# Swaps in a minibinder against a methyltransferase small domain-containing protein

The target was the methyltransferase small domain-containing protein from Erysipelotrichaceae bacterium.

Target sequence: MAKTAIELKISGQILDMGCGYGLVGLLVKKCDPSVLIDGIDVNIKAVECANASAQRLELEANYTVKDAREDLGKQYDCILLNPPIRTGKETIFELYRNAYKHLNPQGSLIIVIRRQQGAASSFKELQTIFPLVSRIKLHKGYEIIQSNKD

Starting binder: MEELFKILRKAIKNPPKNDDEIFDYLEKNFGLDEENESLLMSFMFVRGISPKHKEALLEVVDELEK

Modelled complex:
Amino acid sequence: MAKTAIELKISGQILDMGCGYGLVGLLVKKCDPSVLIDGIDVNIKAVECANASAQRLELEANYTVKDAREDLGKQYDCILLNPPIRTGKETIFELYRNAYKHLNPQGSLIIVIRRQQGAASSFKELQTIFPLVSRIKLHKGYEIIQSNKD
Amino acid sequence: MEELFKILRKAIKNPPKNDDEIFDYLEKNFGLDEENESLLMSFMFVRGISPKHKEALLEVVDELEK
């Protein structure tokens, strides 16, 4: 029986992709100081706030202004993705493929996605890219989906 | 943005039975621009992947506000 849940694996070198003000990356670092956090977003003001908050919290995390479709210059063990809210489906799928390219072997992409942003189509698209995709959290308005590279 | 952080703190300190109540409340009561909606989704994200870190989450939210 295929009843085994996929375990969350948020460790090692982590990218907070679509980091905004840094909430996701900073909490992960606060709870596990052994991880390495990079964060990227196109919103300059949010990135500035994320770096300022990291300094005040005395947390080592590196936030930069960058479009997540670009070459990230680095490989990660885990990518945490909050896609841009007002982005079309094709662009979101580009992010999934770019994340796949930048994951180490056995690395994971974990996304949060609203139903109205196309959570169902994202699940299908991720299955075309990753060998193992599962819903970690299913709420009526949004989903959290883990995709494992192998 | 200040009012969204206030509501997030309240939800961390006195969580409702499930995340649907938090999500529905925020969605209904905020005219969500892109930044507010992105922050909402980041909040729901961390609750889904690290729900047991209440005090750490409060500290981070406090710093993000200012």
């Amino acid at each position: 029986m295929a009843k085994t849940a996929i375990e969350l694996k948020i460790s090692g070198q982590i990218l907070d992709m679509g980091c905004g003000y840094g909430l996701v990356g900073l909490l992960v670092k606060k709870c596990d100081p052994s991880v390495l956090i990079d964060g990227i977003d196109v919103n300059i003001k949010a990135v500035e706030c994320a770096n300022a908050s990291a300094q005040r919290l005395e947390l080592e995390a590196n936030y930069t202004v960058k479009d997540a479709r670009e070459d990230l210059g680095k490989q990660y063990d885990c990518i945490l993705l909050n896609p841009p809210i007002r982005t079309g489906k094709e662009t979101i799928f580009e992010l999934y493929r770019n994340a796949y390219k930048h994951l180490n072997p056995q690395g994971s992409l974990i996304i949060v996605i609203r139903r109205q942003q196309g959570a169902a189509s994202s699940f299908k698209e991720l299955q075309t890219i990753f060998p193992l995709v599962s819903r970690i959290k299913l709420h009526k308005g949004y989903e959290i989906i883990q995709s494992n590279k192998d | 943005m200040e009012e969204l952080f206030k509501i997030l703190r309240k939800a961390i300190k006195n969580p409702p039975k499930n995340d649907d109540e938090i999500f529905d409340y925020l969605e209904k009561n905020f005219g969500l621009d892109e930044e507010n909606e992105s922050l909402l989704m980041s909040f729901m994200f961390v609750r889904g992947i690290s729900p047991k870190h209440k005090e750490a989450l409060l500290e981070v939210v406090d710093e993000l506000e200012k």

Every structure, gain, loss and tie described here was computed, not measured.

## D20Y + I49Y

In the starting binder, the first incumbent, D20 in helix 2 hydrogen-bonded to target H139 and lay against K140, while I49 in helix 3 touched target L8 and I10. The variant scored below the incumbent. The binder shifted, and neither tyrosine held a steady contact, suggesting that at least one ring fitted poorly.

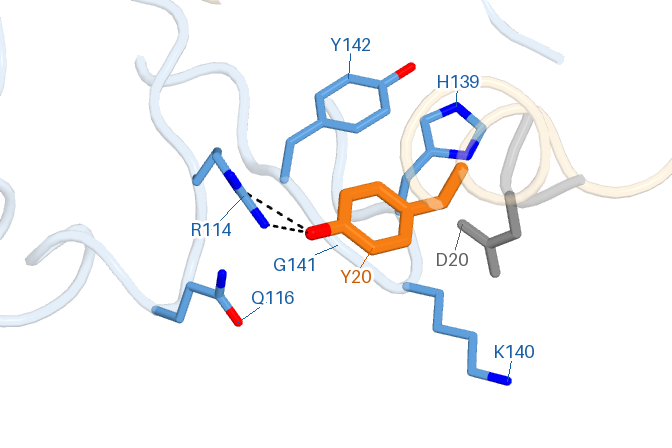
Binder swap D20Y near target H139, K140 and G141, with the old side chain gray, the new one orange and target residues blue. These views use one predicted model apiece and draw its polar contacts as dashes; the description keeps to bonds found in a majority of the models.

## D19Y + L57M

Binder D19 in helix 2 only grazed target H139 and Y142, and L57 in helix 4 rested on target L27. This pair was predicted to bind worse. Y19 packed against H139 and Y142, and M57 retained its partner. However, binder E27 and E37 lost their salt bridges to target R114, which a new one from binder D20 may not have offset.

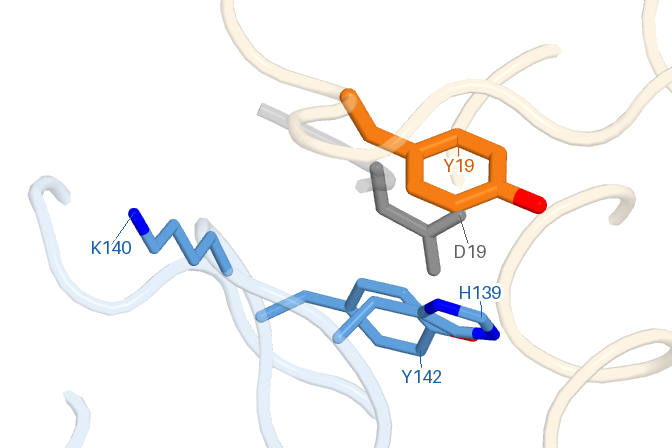
Binder D19Y beside target H139, K140 and Y142, with the old binder laid onto the new pose.

## F45V + E59D

Binder F45 in helix 3 filled a hydrophobic pocket of target V24, L80, I110, I111, V112 and I144. Binder E59 in helix 4 formed a salt bridge with target K30. The variant scored far below the incumbent and could not be placed reliably. Shorter side chains might have underfilled the pocket, strained the salt bridge, or both.

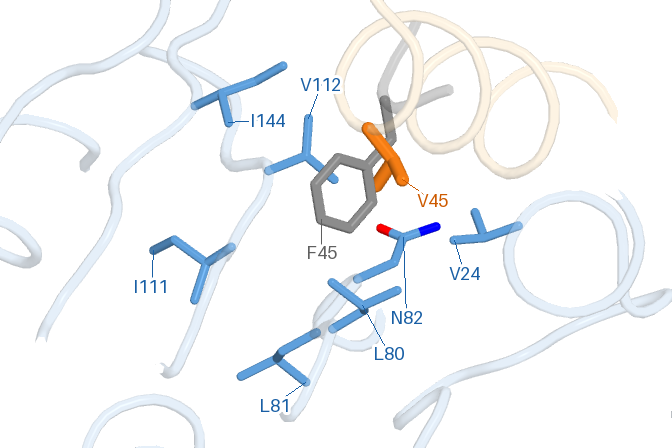
Binder F45V among target V24, L80, V112 and I144, with the variant laid onto the earlier design's pose.

## S42N + S50A

Binder S42 in helix 3 touched target L23 and hydrogen-bonded to N82, while loop residue S50 brushed target L27. Predicted binding improved, and both swaps were carried forward. N42 kept the hydrogen bond and packed against target V24 and N82, whereas A50 stayed marginal. The longer amide plausibly filled this partly polar site better, although it was not tested alone.

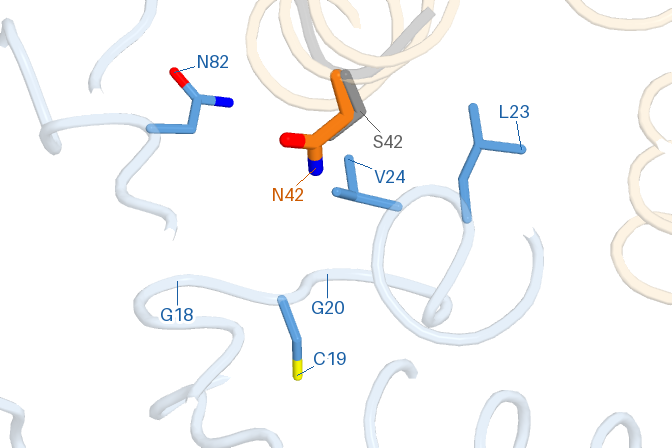
Binder S42N near target G18, C19, V24 and N82.

## F23K + L32I + F45M

Binder F23 in helix 2 now leaned on target R114, the backbone of loop residue L32 hydrogen-bonded to target R86, and F45 occupied its pocket. The triple swap was predicted to bind far worse. No dependable complex emerged. Lysine could have repelled R114, but the effects of the swaps could not be separated.

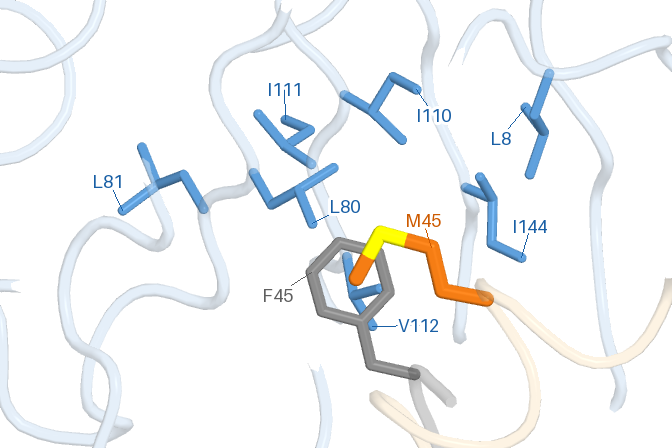
Binder F45M near target L80, I110, V112 and I144.

## E34D + E37M + F45M

In binder helix 3, E34 lay against target R86, E37 formed salt bridges with target R86 and R114 and a hydrogen bond with Q117, and F45 filled the pocket. The variant scored about level with the incumbent, which was retained. D34 gained a salt bridge to R86, and M37 packed on target I85 and R114. M45 stayed in the pocket but missed target L81 and I144. Gains and losses may have cancelled.

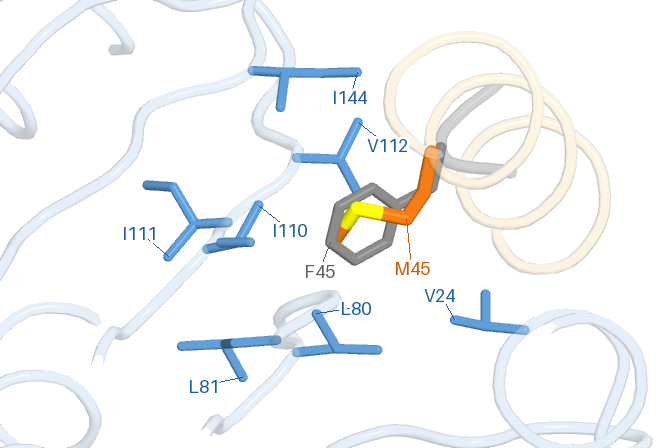
Binder F45M among target V24, L80, L81, V112 and I144.

## M41I + E63D

Binder M41 in helix 3 contacted target V112, I113 and R114. In helix 4, binder E63 paired with target R56, made backbone hydrogen bonds with S53 and R56, and touched target L57. The variant fell far below the incumbent, and its placement was uncertain. Both swaps shortened reach and favored helix less, either of which could have mattered.

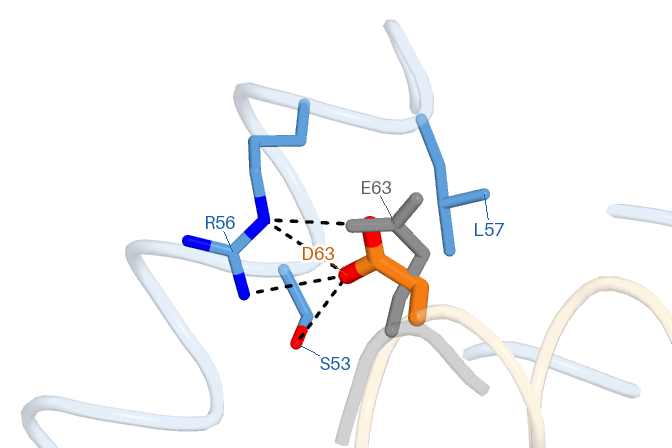
Binder E63D beside target S53, R56 and L57.

## L32W + E59K

Binder L32 hydrogen-bonded through its backbone to target R86, while binder E59 packed on target K30 and L57 and paired with the charge of K30. Binding was predicted to be much worse. W32 preserved the backbone bond, but K59 put a positive charge beside K30. Turning attraction into repulsion was the likelier cause, though the tryptophan may have contributed.

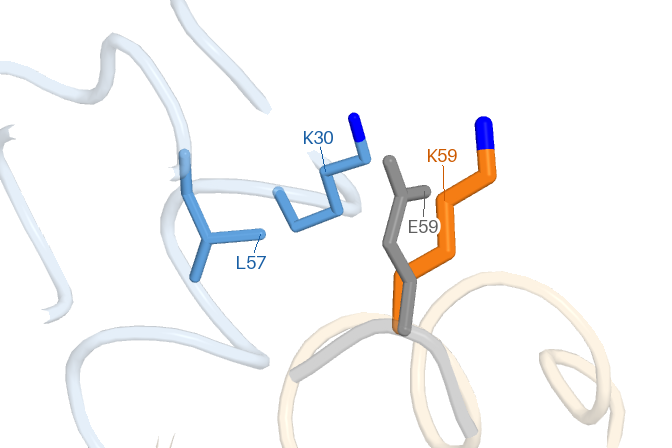
Binder E59K beside target K30 and L57.

## D33E + L57I + E63V

Binder loop residue D33 skimmed target R86, binder L57 rested on target L27, and binder E63 held its salt bridge and backbone bonds around target R56. Together the swaps scored far below the incumbent. E33 and I57 made the same contacts as their predecessors. V63 packed on target S53, R56 and L57 without the polar bonds, suggesting that packing was a poor substitute here.

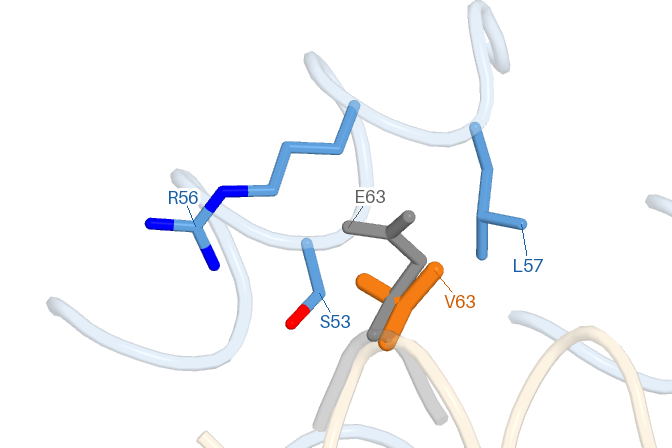
Binder E63V against target S53, R56 and L57.

## E34D + E37M

Binder E34 touched target R86, and E37 linked target R86, R114 and Q117. This variant was predicted to bind far worse than the incumbent. D34 bonded to R86 and Q117, but M37 gave up the salt bridges and turned to target Y142, a possible cause of the drop. The same pair had been neutral alongside F45M, so methionine at binder position 45 helped in that setting, for reasons the contacts left unclear.

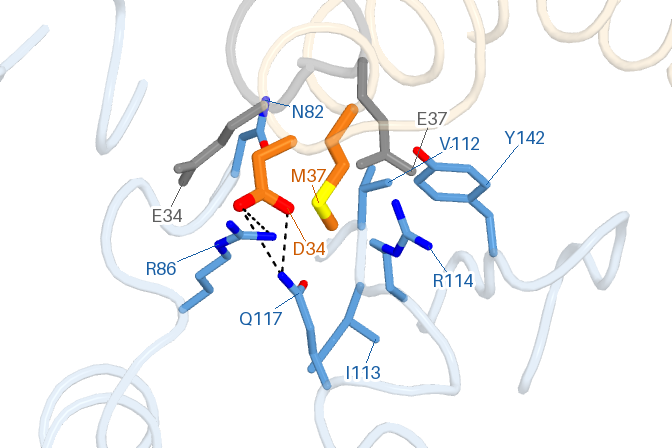
Binder E37M + E34D near target R86, R114, Q117 and Y142, with the old binder laid onto the new pose.

## N18D + E34D + M44L

Binder loop residue N18 had no stable partner, E34 touched target R86, and M44 in helix 3 lay on target Y142. The variant scored above the incumbent and replaced it, carrying all three swaps forward. D18 hydrogen-bonded to target H139, D34 added a salt bridge to R86 and packing on target I85, and L44 remained on Y142. The new polar bonds probably helped, with binder E37 still engaging both arginines.

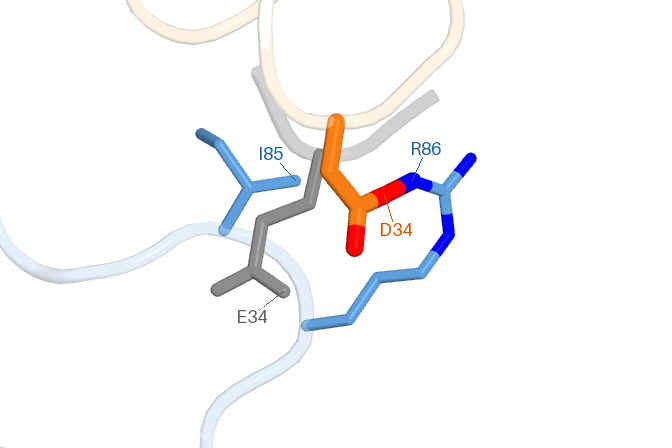
Binder E34D beside target I85 and R86.

## E37M + F45M

Binder E37 packed on target I85 and R114 and bridged R86 and R114, while F45 sat in its pocket. Predicted binding was far worse. M37 kept the packing without the salt bridges, and M45 lost target L80, L81 and I144. These losses could explain the drop, but both methionines had been tolerated with D34 before N18D and M44L were added, so their cost apparently depended on context.

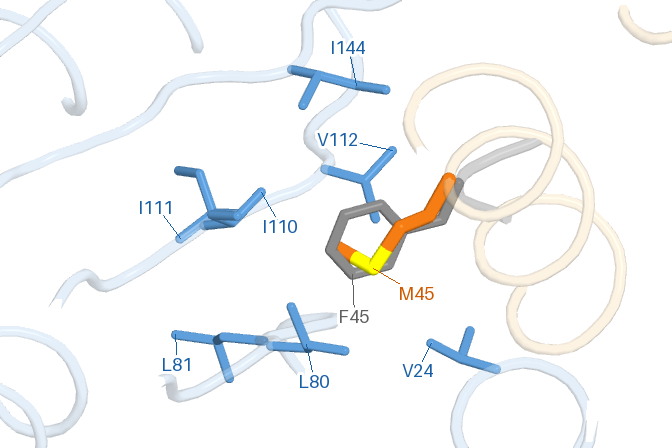
Binder F45M among target V24, L80, L81, I110 and I144.

## F23L + V46A

Binder F23 leaned on target R114, and V46 in helix 3 packed against target L23, V24 and L27. The pair was predicted to bind better and became the incumbent. Binder L23 kept R114 and added target G141, while A46 only grazed the former partners of valine. The contacts did not readily explain the gain, though alanine may have steadied the helix or eased crowding.

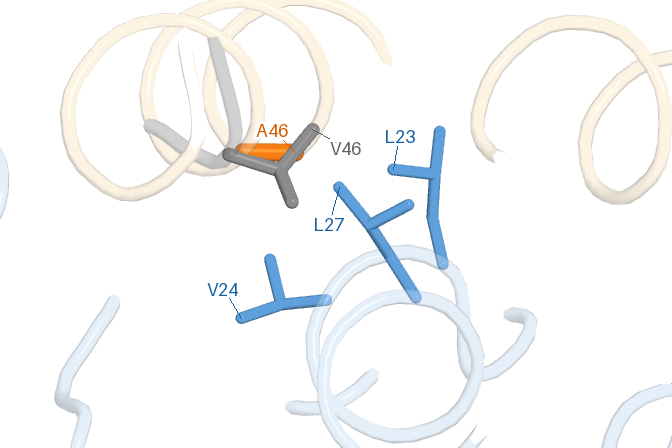
Binder V46A facing target L23, V24 and L27.

## E37M + G48A

Binder E37 touched target I85 and paired with R86 and R114, while G48 in helix 3 made only glancing contact with target K137 and I144. Predicted binding was essentially unchanged, and the incumbent stayed. M37 packed on I85 and R114, and A48 reached I144. This packing may have compensated for the missing salt bridges.

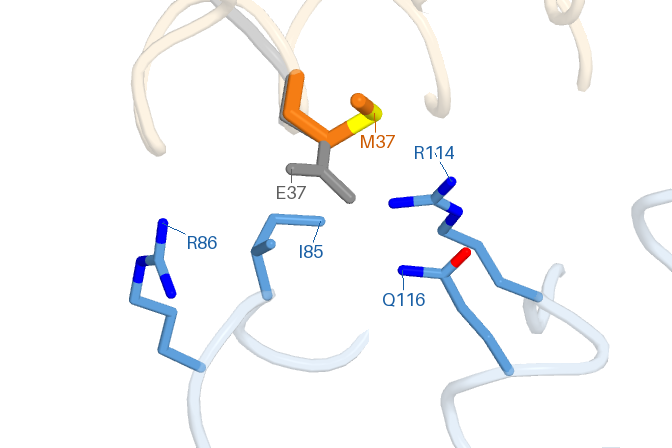
Binder E37M near target I85, R86 and R114.

## D20Y + L44A + F45E

Binder D20 lay against target H139 and K140 and hydrogen-bonded to the G141 backbone, L44 covered target Y142, and F45 filled the pocket. The variant scored far below the incumbent. Y20 retained only K140, A44 still touched Y142, and E45 reached only target V24 and V112. A carboxylate in a hydrophobic pocket was probably costly, as perhaps was the loss of the hydrogen bond from D20.

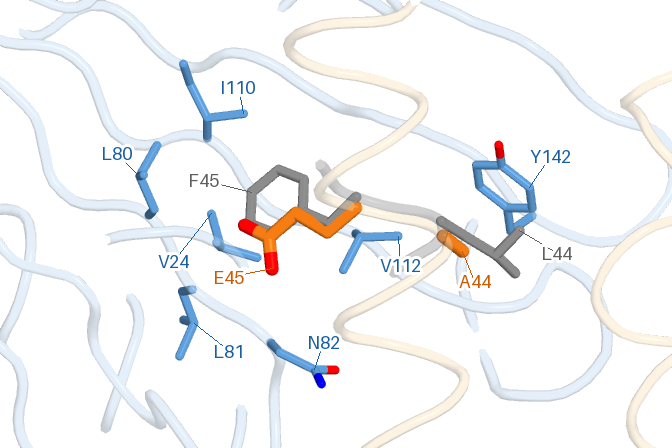
Binder F45E + L44A near target V24, L80, V112 and Y142.

## F45Q + L57V

Binder F45 packed into its hydrophobic pocket, and binder L57 rested on target L27. Far worse binding was predicted, with no trustworthy arrangement of the chains. A polar amide likely suited the pocket poorly, and valine may also have weakened binder helix 4.

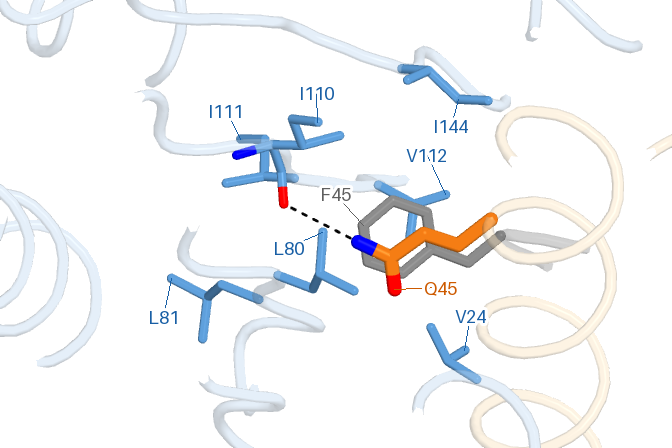
Binder F45Q among target V24, L80, V112 and I144.

## E27D + F45H

Binder E27 in helix 2 formed a salt bridge with target R114, and F45 occupied the pocket. The variant scored far below the incumbent, and its binding position remained unresolved. Histidine offered a ring but was perhaps too polar, while aspartate may have fallen short of R114.

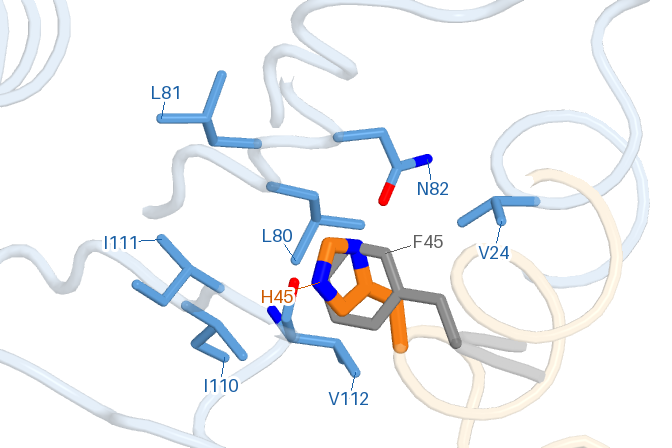
Binder F45H among target V24, L80, N82 and V112.

## The final design and what the predictions favor

The best design carried N18D + F23L + E34D + S42N + M44L + V46A + S50A. It was predicted to bind far better than the starting binder, with a confidently modelled interface.

Final binder: MEELFKILRKAIKNPPKDDDEILDYLEKNFGLDDENESLLMNFLFARGIAPKHKEALLEVVDELEK

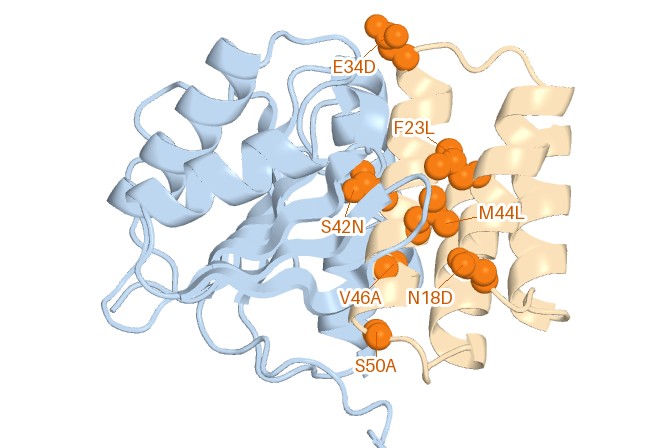
The whole final complex, with the target pale blue, the binder pale orange and side chains that differ from the start shown as orange spheres.

The predictions favor a large hydrophobic side chain at binder position 45, filling the pocket of target V24, L80, L81, I110, I111, V112 and I144. Phenylalanine was retained throughout, and methionine was tolerated in only one combination. Nearby, the best design placed binder N42 where its amide could bond to target N82 and the G18 and C19 backbone. Binder M41 and L44 covered target Y142, and I49 met target L8 and I10. Leucine at binder position 23 was favored together with alanine at 46.

Around this core, the predictions favor acidic binder residues: D18 and D20 at the target H139–G141 loop, E27, D34 and E37 at target R86 and R114, E59 at target K30, and E63 at target R56. Of these, E37 could give way to methionine in some settings, though never with a net gain.

Because swaps were always combined, the cautions for single positions remain inferences. The predictions argue against small, polar or charged residues at binder position 45, tyrosine at 20, lysine at 59 facing target K30, and shortening the glutamates at 27, 59 and 63.